# The second helix of a minibinder, tried residue by residue on an Aeromonas enzyme

## The target and its site

The target was a pyridoxal phosphate-dependent enzyme of the aminotransferase class I/II fold, from Aeromonas. The sequence used here may be only one domain of it. Enzymes of this fold use a vitamin B6 cofactor, mostly for chemistry on amino acids and related molecules.

Target sequence: GSGASPLVTGYSRAHQQLEETLADWLGVEAVLLFNCGFSANQAVLKALLGKEHLLWQDRLNHASLQEMGSQLPCKMQRFGHNDMTALERQLEPNRGLIVSEGVFSMDGDQGPWPELARLAAQSGNWLMIDDAHGLGVLGPQGRGTLAAQGVAPASVHIQMGTFGKALGVAGAFVGGSRELVDYLVNFARHYVYSTHMPAAQACAVSK

The site was largely greasy. Target helices supplied Ala14, Leu18, Leu22 and Trp25, a strand supplied Leu33 and Phe34, and nearby loops added Phe163, Leu167, Val169 and Ala170. Polar groups sat around it: Tyr11, Ser12 and His15 towards one end, Gln141 towards the other.

The binder was a minibinder of 73 residues, and it met this site mostly with its second helix.

Starting binder sequence: MIVIPLDKKKFDIEKVKKFLKELFPNGSMEVEDSEDGKSYILEFELDPDIPEDEQEILYSAVELLVQNREKLQ

Structure prediction before any mutation:
Amino acid sequence: GSGASPLVTGYSRAHQQLEETLADWLGVEAVLLFNCGFSANQAVLKALLGKEHLLWQDRLNHASLQEMGSQLPCKMQRFGHNDMTALERQLEPNRGLIVSEGVFSMDGDQGPWPELARLAAQSGNWLMIDDAHGLGVLGPQGRGTLAAQGVAPASVHIQMGTFGKALGVAGAFVGGSRELVDYLVNFARHYVYSTHMPAAQACAVSK
Amino acid sequence: MIVIPLDKKKFDIEKVKKFLKELFPNGSMEVEDSEDGKSYILEFELDPDIPEDEQEILYSAVELLVQNREKLQ
């Protein structure tokens, strides 16, 4: 009857089914939904990076990603925009996370994802794409920048994307391995539903 | 509520309706033809008991999926 919690049960099932559908569409093992790209990026970086790690960012990455990185306990290094020679010189084996964008909002070009994937694999470091601007726009069936460049989803550990602007508020997701998403669920659950940026709309509108 | 125009040459409306009904059995939908007859106009509404900020996320994801999934075409 009405005293049961059908909204909570249906609500939770709806999110799970949508996460499974998105994972299937993108060709990743699992997806976790977030209120916006800001919250998604913040949850990932905070969950994965402690003081023993290094964070490498493209110098043209969105200001919010750069600000998040500067506030983490890990050391952050920037490499020149799409400068893979500089990145290769900076990389230390098995030490951290490389972050770049699929399509850069600043100048509209793309990252060199085949080379980024190669460098990440060679150095034993993790690789994250912020594909907020490529998802739904580039690649076969709108699967984004990795698909447009022929890069297998499995070669990029963390994919973040946003759902666009149809309703004035964009949700987001993080996709990757089942192990990654299960870890994020336990660590970042408080950020998904209890992070208190002023309204999810404020996060989405900043783009 | 969202309104999604779907090109009749690209989309199979019965597959779209089935997809949405399976994902959101408590939602409602209506389909009309566009004025020029070339598109379906899909109006989809989630269960109103879902909190408004959650509805916005779900609607945005639904639109992305409906527009891009080849299974619906």

In the starting model, the binder's Leu58 sat on the target's His15, Ala61 on Leu18 and Phe163, and Leu64 and Leu65 on Trp25. Binder Glu54 hydrogen-bonded to Tyr11 and His15. From the first helix and the loop after it, binder Phe19, Leu23 and Phe24 covered Thr21, Gln17, Leu18 and Ala14.

Everything that follows, shapes and outcomes alike, was computed by a model; none of it has been tested at the bench. Each trial was compared with the parent sequence, meaning the best design up to that point.

## Along the second helix

Trial 1 paired Leu58 to Trp, in the helix, with Arg69 to Pro, in the loop after it. Binding to the target under these edits was predicted to be severely impaired, so the parent sequence stayed. Leu58 had rested on the target's His15, while Arg69 had formed a salt bridge with Asp24 and lain against Trp25. The new model was too uncertain to show what replaced those contacts. Proline cannot carry arginine's charge, so losing the salt bridge may have contributed, but the pair was never separated.

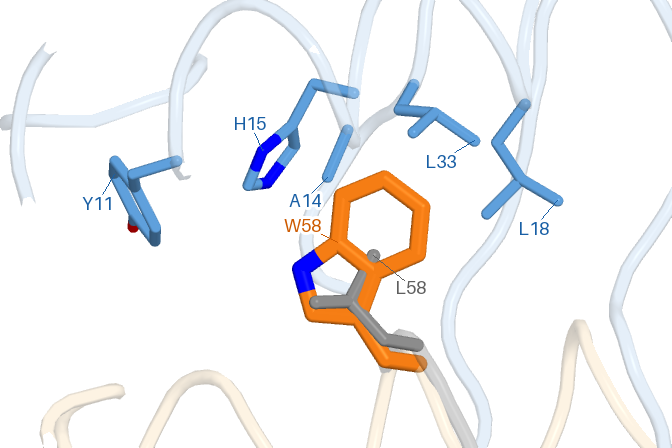
Leu58 to Trp, laid onto the earlier design's pose, near target residues Ala14, His15 and Leu18; old side chain gray, new one orange, target residues blue. Each close-up shows one of several predicted models, with close polar atoms joined by dashes; only those that persist from model to model count as bonds in the text.

Trial 2 made two edits, Glu56 to Phe in the helix and Gln73 to Ser at the tail. With them, binding was predicted to weaken, and the parent sequence was kept. Glu56 had leaned on the target's Val169; Gln73 had made no steady contact. The new interface could not be read with confidence. Phenylalanine is bulkier and uncharged, and either change might have mattered, but the contacts do not settle it.

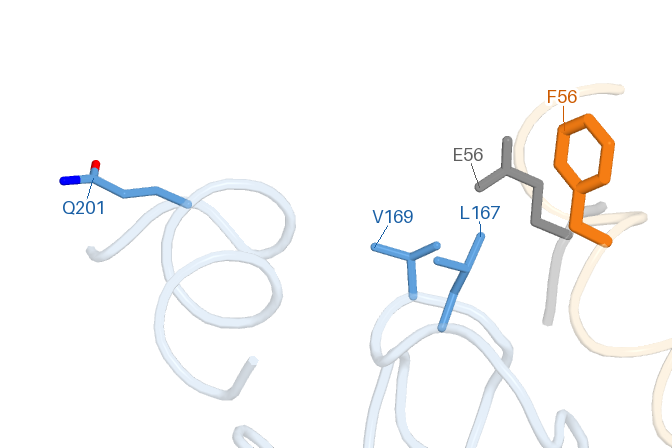
Glu56 to Phe, with target residues Leu167, Val169 and Gln201.

## The Phe163 side of the helix

Trial 3 was a single edit, Ala61 to Gly, in the middle of the helix. For this binder, the edit was predicted to help binding, and it became part of the parent sequence. Ala61 had sat against the target's Leu18 and Phe163; Gly61 only grazed them. Around it, binder Leu58 picked up Ala14 and Leu18, and Ile57 picked up Leu33. Glu54 lost its hydrogen bonds to Tyr11 and His15, and Glu70 lost a backbone one to Gln141. A likely reason is size: a smaller residue may have let its neighbors settle closer.

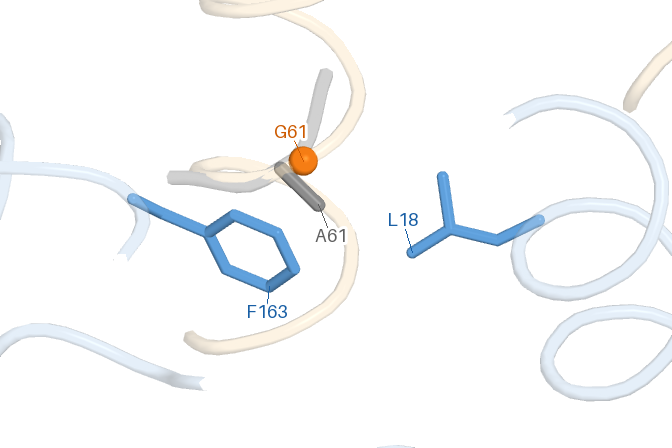
Ala61 to Gly, with target residues Leu18 and Phe163.

Trial 4 changed four helix residues together: Asp53 to Glu, Ile57 to Val, Ser60 to Gly and Leu64 to Thr. Binding to the target under this set was predicted to be improved, and all four were carried forward. Val57 kept Leu33 and Phe163 but gave up Asn35. Gly60 merely brushed Phe163, Val169 and Ala170, where Ser60 had packed on Phe163. Thr64 still covered Trp25 and Phe163, and residue 53 touched nothing steadily before or after. Three of the four side chains became smaller, which may have eased the fit, but the trial cannot say which edit mattered.

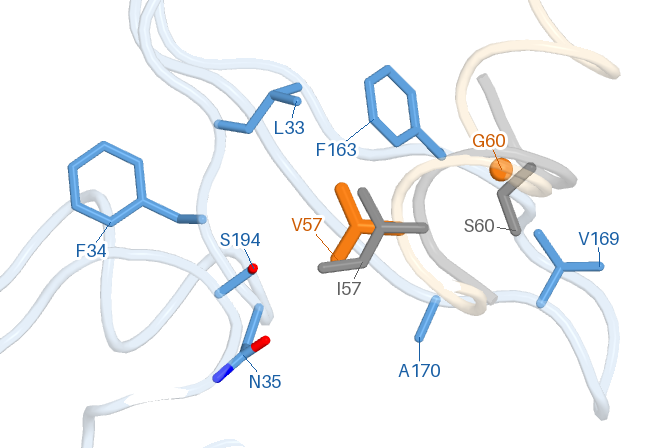
Ile57 to Val and Ser60 to Gly, with target residues Leu33, Asn35, Phe163, Val169 and Ala170.

## Around His15

Trial 5 put Leu58 to Asn. With this edit, binding was predicted to weaken greatly, and the parent sequence stayed. Leu58 had by now covered the target's Ala14, His15 and Leu18. In the new model the binder sat differently, and Asn58 had only a faint touch on Tyr183. Asparagine's polar side chain probably suited that largely nonpolar patch poorly.

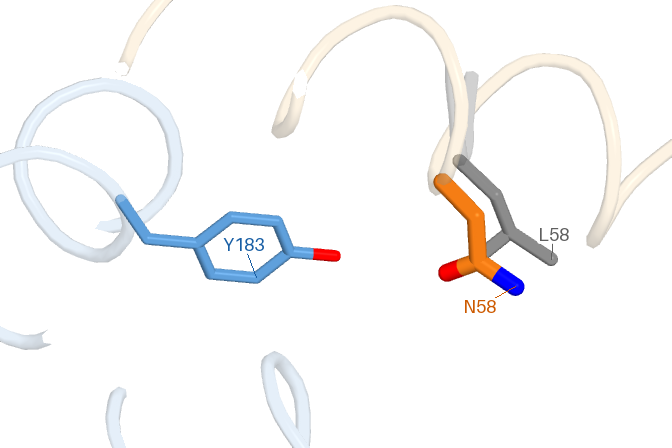
Leu58 to Asn, the old binder laid onto the new pose, with target residue Tyr183.

Trial 6 tested Glu54 to Ser, near the start of the same helix. For this binder, the edit was predicted to be close to neutral, and the parent sequence was left as it was. Glu54 had been resting on the target's His15. Ser54 moved onto Gly10, and its backbone hydrogen-bonded to His15. One modest contact seems to have been traded for another, which would fit the small effect.

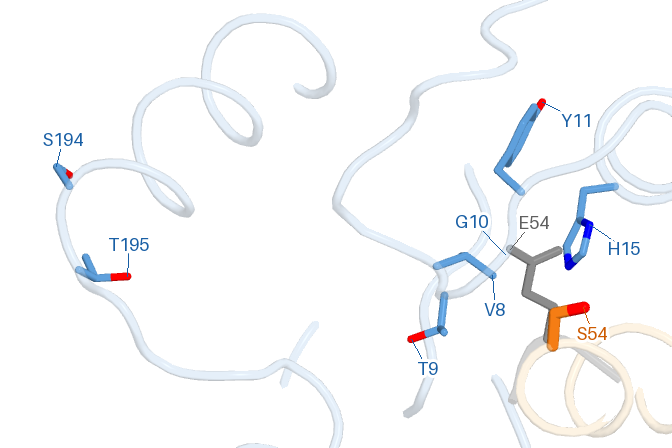
Glu54 to Ser, with target residues Gly10, Tyr11 and His15.

## Both faces of the helix

Trial 7 joined Val57 to Thr with Thr64 to Ser. Binding to the target under the pair was predicted to be severely impaired, and neither edit was kept. Val57 had covered Leu33 and Phe163; Thr57 held Leu33 and reached Gly171, but let go of Phe163. Thr64 had covered Trp25 and Phe163; Ser64 barely met Phe163 and Lys165. Both edits cut nonpolar surface next to greasy target residues, a plausible reason for the loss, though their shares are unknown.

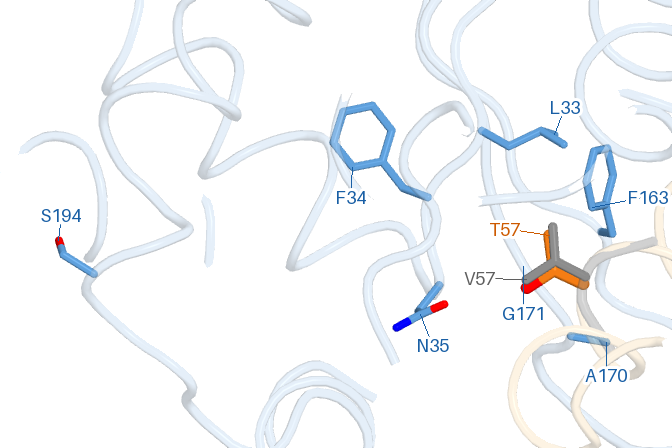
Val57 to Thr, with target residues Leu33, Phe163 and Gly171.

Trial 8 returned to position 58 with Leu58 to Ala. With this edit, binding was predicted to weaken greatly, and the parent sequence stood. Leu58 had covered Ala14, His15 and Leu18, and no dependable model showed what Ala58 did instead. Alanine is nonpolar too, so its small size is the likelier problem: it leaves little to fill that patch.

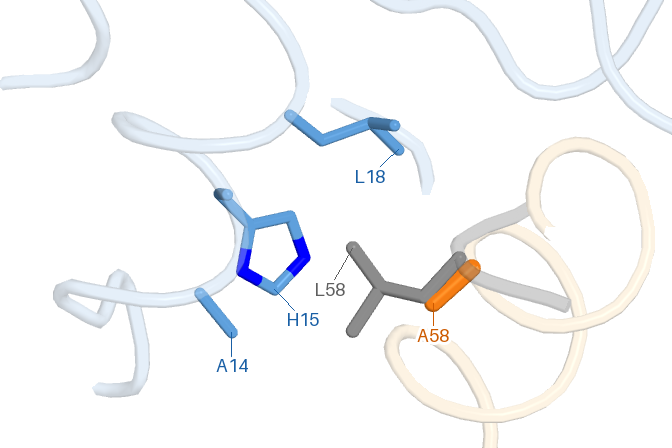
Leu58 to Ala, laid onto the earlier design's pose, with target residues Ala14, His15 and Leu18.

Trial 9 combined Leu58 to Met with Arg69 to Lys. For this binder, the pair was predicted to help binding, and both edits entered the parent sequence. Met58 covered the same three target residues as Leu58. Lys69 lost Arg69's salt bridge with Asp24 and its contact with Trp25, keeping only a light touch on Gln141. Elsewhere, binder Phe24 gained Leu18, and Glu54 gained Tyr11 and a hydrogen bond to the backbone of Ser12. Methionine is long and nonpolar, so it could plausibly fill leucine's place, but the gain belongs to the pair.

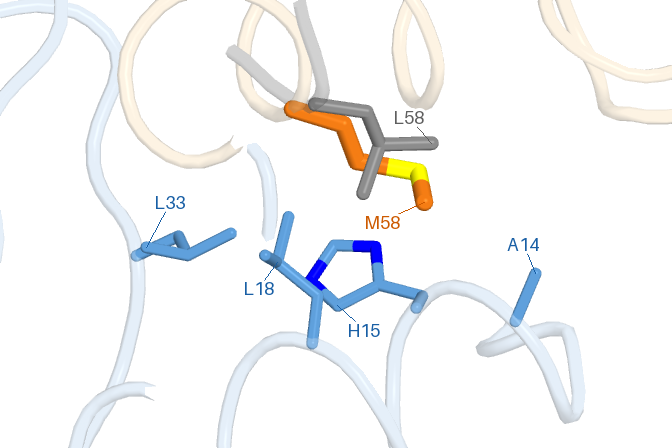
Leu58 to Met, with target residues Ala14, His15, Leu18 and Leu33.

## Room beside Phe163

Trial 10 made Phe24 to Val, in the loop after the first helix, and Thr64 to Phe, in the second. Binding to the target under these edits was predicted to be impaired, and the parent sequence was kept. Phe24 had covered Ala14 and Leu18; Val24 held nothing steadily. Phe64 kept Trp25 and Phe163 and added Leu135 and Gly136. The binder also shifted, and Glu54 lost its hydrogen bonds to Ser12. Valine's smaller side chain may explain the contacts lost at position 24, but the two edits cannot be told apart.

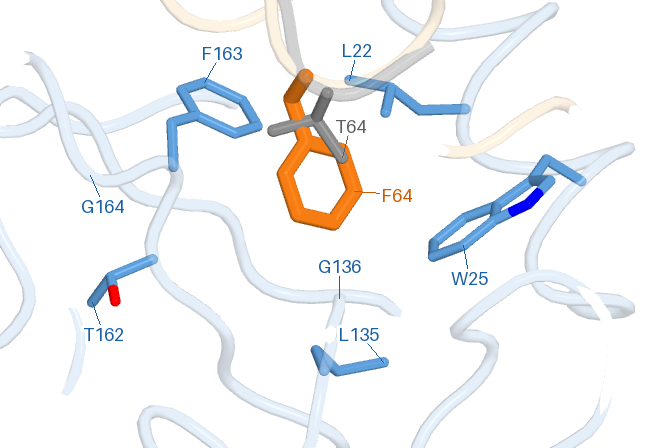
Thr64 to Phe, with target residues Trp25, Leu135, Gly136 and Phe163.

Trial 11 combined Glu56 to Ser with Gly61 to Val. With them, binding was predicted to weaken greatly, and the parent sequence stayed. The local contacts actually grew: Ser56 hydrogen-bonded to the backbone of Gly168 and Ala170, and Val61 packed against Leu18, Leu22, Leu33 and Phe163, which Gly61 had at most grazed. Yet Glu54 lost its hold on Ser12. Valine's extra bulk may have cost more than it gave, though the serine shares any blame.

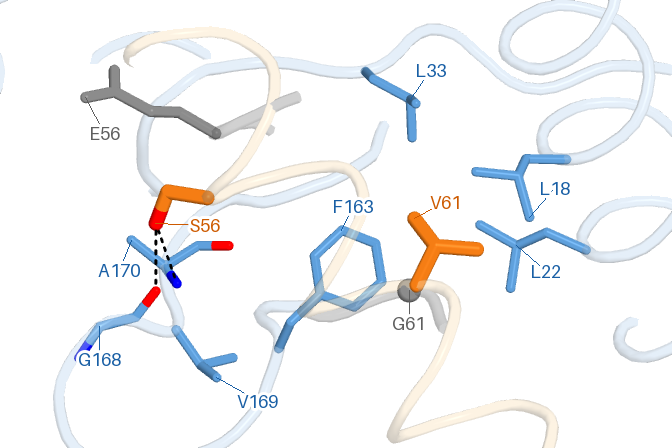
Gly61 to Val and Glu56 to Ser, with target residues Leu18, Phe163, Gly168 and Ala170.

Trial 12 was Gly60 to Ala, alone. For this binder, the edit was predicted to hinder binding strongly, and it was dropped. Gly60 had only skimmed Phe163 and Val169, whereas Ala60 packed on Phe163. Binder Ile50 and Pro51 gained Tyr11, but Glu54 again lost Ser12. Even one added methyl group seems to have been too much here.

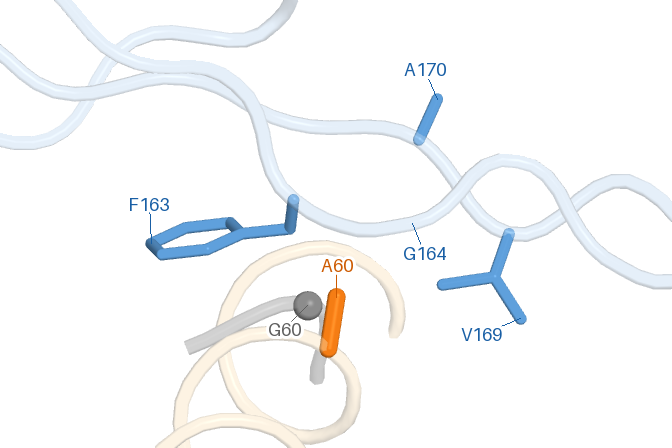
Gly60 to Ala, with target residues Phe163, Val169 and Ala170.

Trial 13 went larger at the same place, Gly60 to Met. Binding to the target under this edit was predicted to be severely impaired, and the parent sequence stood. Met60 packed on Phe163 and Ala170, but the binder shifted and Glu54 lost Ser12 once more. The same inference about size applies.

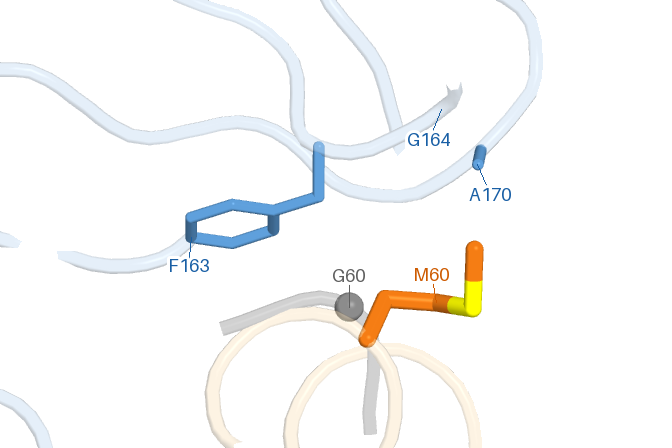
Gly60 to Met, with target residues Phe163, Gly164 and Ala170.

## The charged positions

Trial 14 reversed a charge, Glu63 to Arg, in the second helix. With this edit, binding was predicted to weaken greatly, and the parent sequence was kept. Glu63 had only skimmed the target's Gly164 and Ala166, and no reliable model showed Arg63's place. The target's Lys165 lies between those two in sequence, so repulsion between positive charges is possible, but the contacts do not prove it.

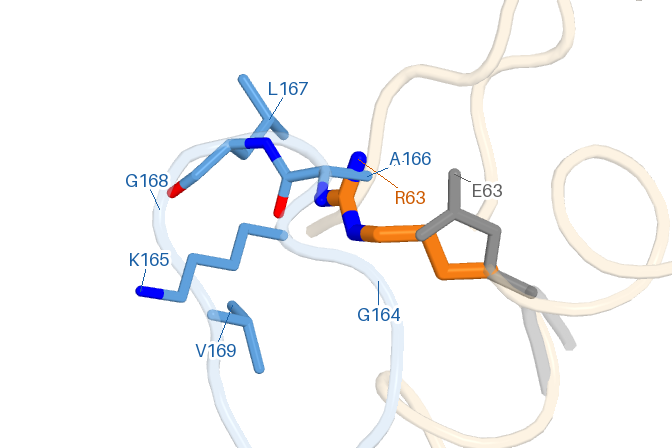
Glu63 to Arg, laid onto the earlier design's pose, with target residues Gly164, Lys165 and Ala166.

Trial 15 joined Glu54 to Thr with Thr64 to Phe. For this binder, the pair was predicted to hinder binding strongly, and neither edit was kept. Glu54 had touched Tyr11, Ser12 and His15 and hydrogen-bonded to the latter two; Thr64 had covered Trp25 and Phe163. No trustworthy interface emerged afterwards. Threonine is shorter and uncharged, so it may not have replaced glutamate's contacts, but Phe64 could equally have done the harm.

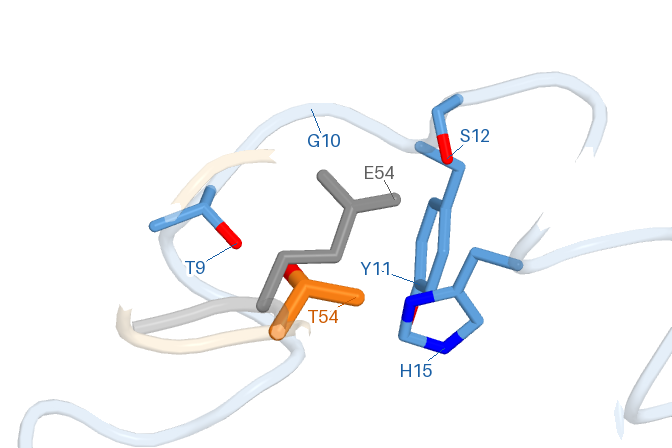
Glu54 to Thr, laid onto the earlier design's pose, with target residues Tyr11, Ser12 and His15.

Trial 16 was Lys71 to Glu, in the loop near the tail. Binding to the target under this edit was predicted to be improved, and the edit was carried forward. Lys71 had made no steady contact in the parent sequence, and Glu71 only grazed Gln141. So slight a touch does not explain the gain.

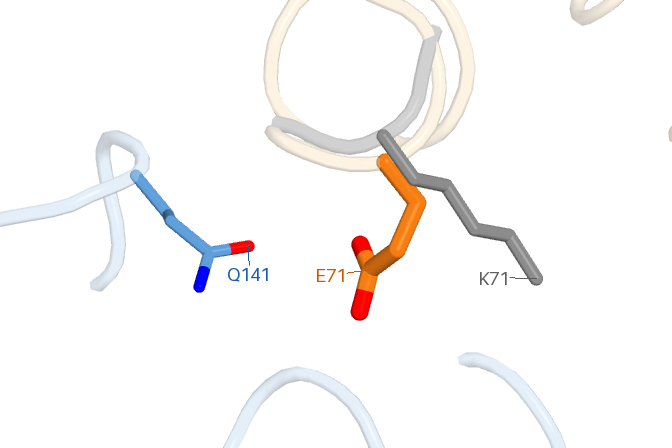
Lys71 to Glu, with target residue Gln141.

## The design that came through

The best design was the one from trial 16. It differed from the start at eight positions, and its binding was predicted to be far better.

Final binder sequence: MIVIPLDKKKFDIEKVKKFLKELFPNGSMEVEDSEDGKSYILEFELDPDIPEEEQEVMYGGVETLVQNKEELQ

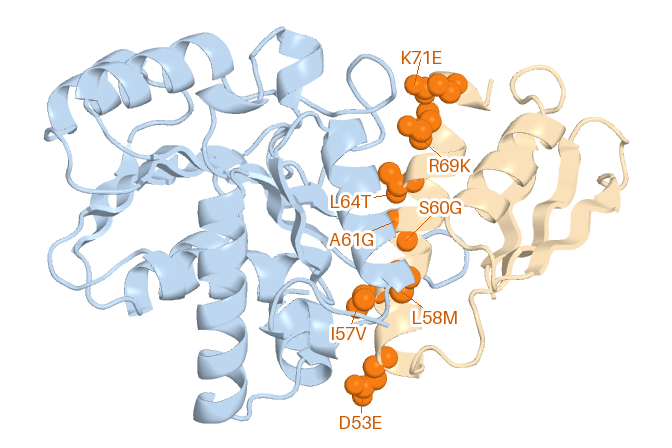
The whole final complex, target pale blue and binder pale orange, with the side chains that differ from the start as orange spheres.

## What this target wants from a binder

The predictions favored a nonpolar side chain of middling size at position 58, over the target's Ala14, His15 and Leu18. Leucine served and methionine came in with a gain, while alanine and asparagine each lost heavily alone. Tryptophan also lost, but alongside a proline.

Near Phe163, they favored little bulk. Gly60 should stay: alanine and methionine each failed there on their own. Gly61 beat alanine in a clean test, and valine failed in a pair. Extra contacts at these two positions did not bring better predicted binding.

Val57 and Thr64 suited the final design, though both arrived in a group. Their more polar or smaller replacements failed together, and Phe64 appeared in two losing pairs, so the case against each is suggestive only.

Glu54 is worth keeping for its modelled hydrogen bonds to Ser12 and His15. Serine was nearly neutral there, but in an earlier parent sequence where those bonds were absent. Glu63 should not become arginine, and glutamate was favored at position 71, for reasons the contacts leave open.

The rest of the modelled interface rested on residues that were never improved upon: Phe19, Leu23 and Phe24 against Ala14, Gln17, Leu18 and Thr21; Leu65 against Thr21, Leu22 and Trp25; and Asn68 and Glu70 near Gln141. Of these only Phe24 was tested, and its change to valine lost as part of a pair. The predictions favor keeping these greasy anchors, filling the patch by His15, and leaving room beside Phe163.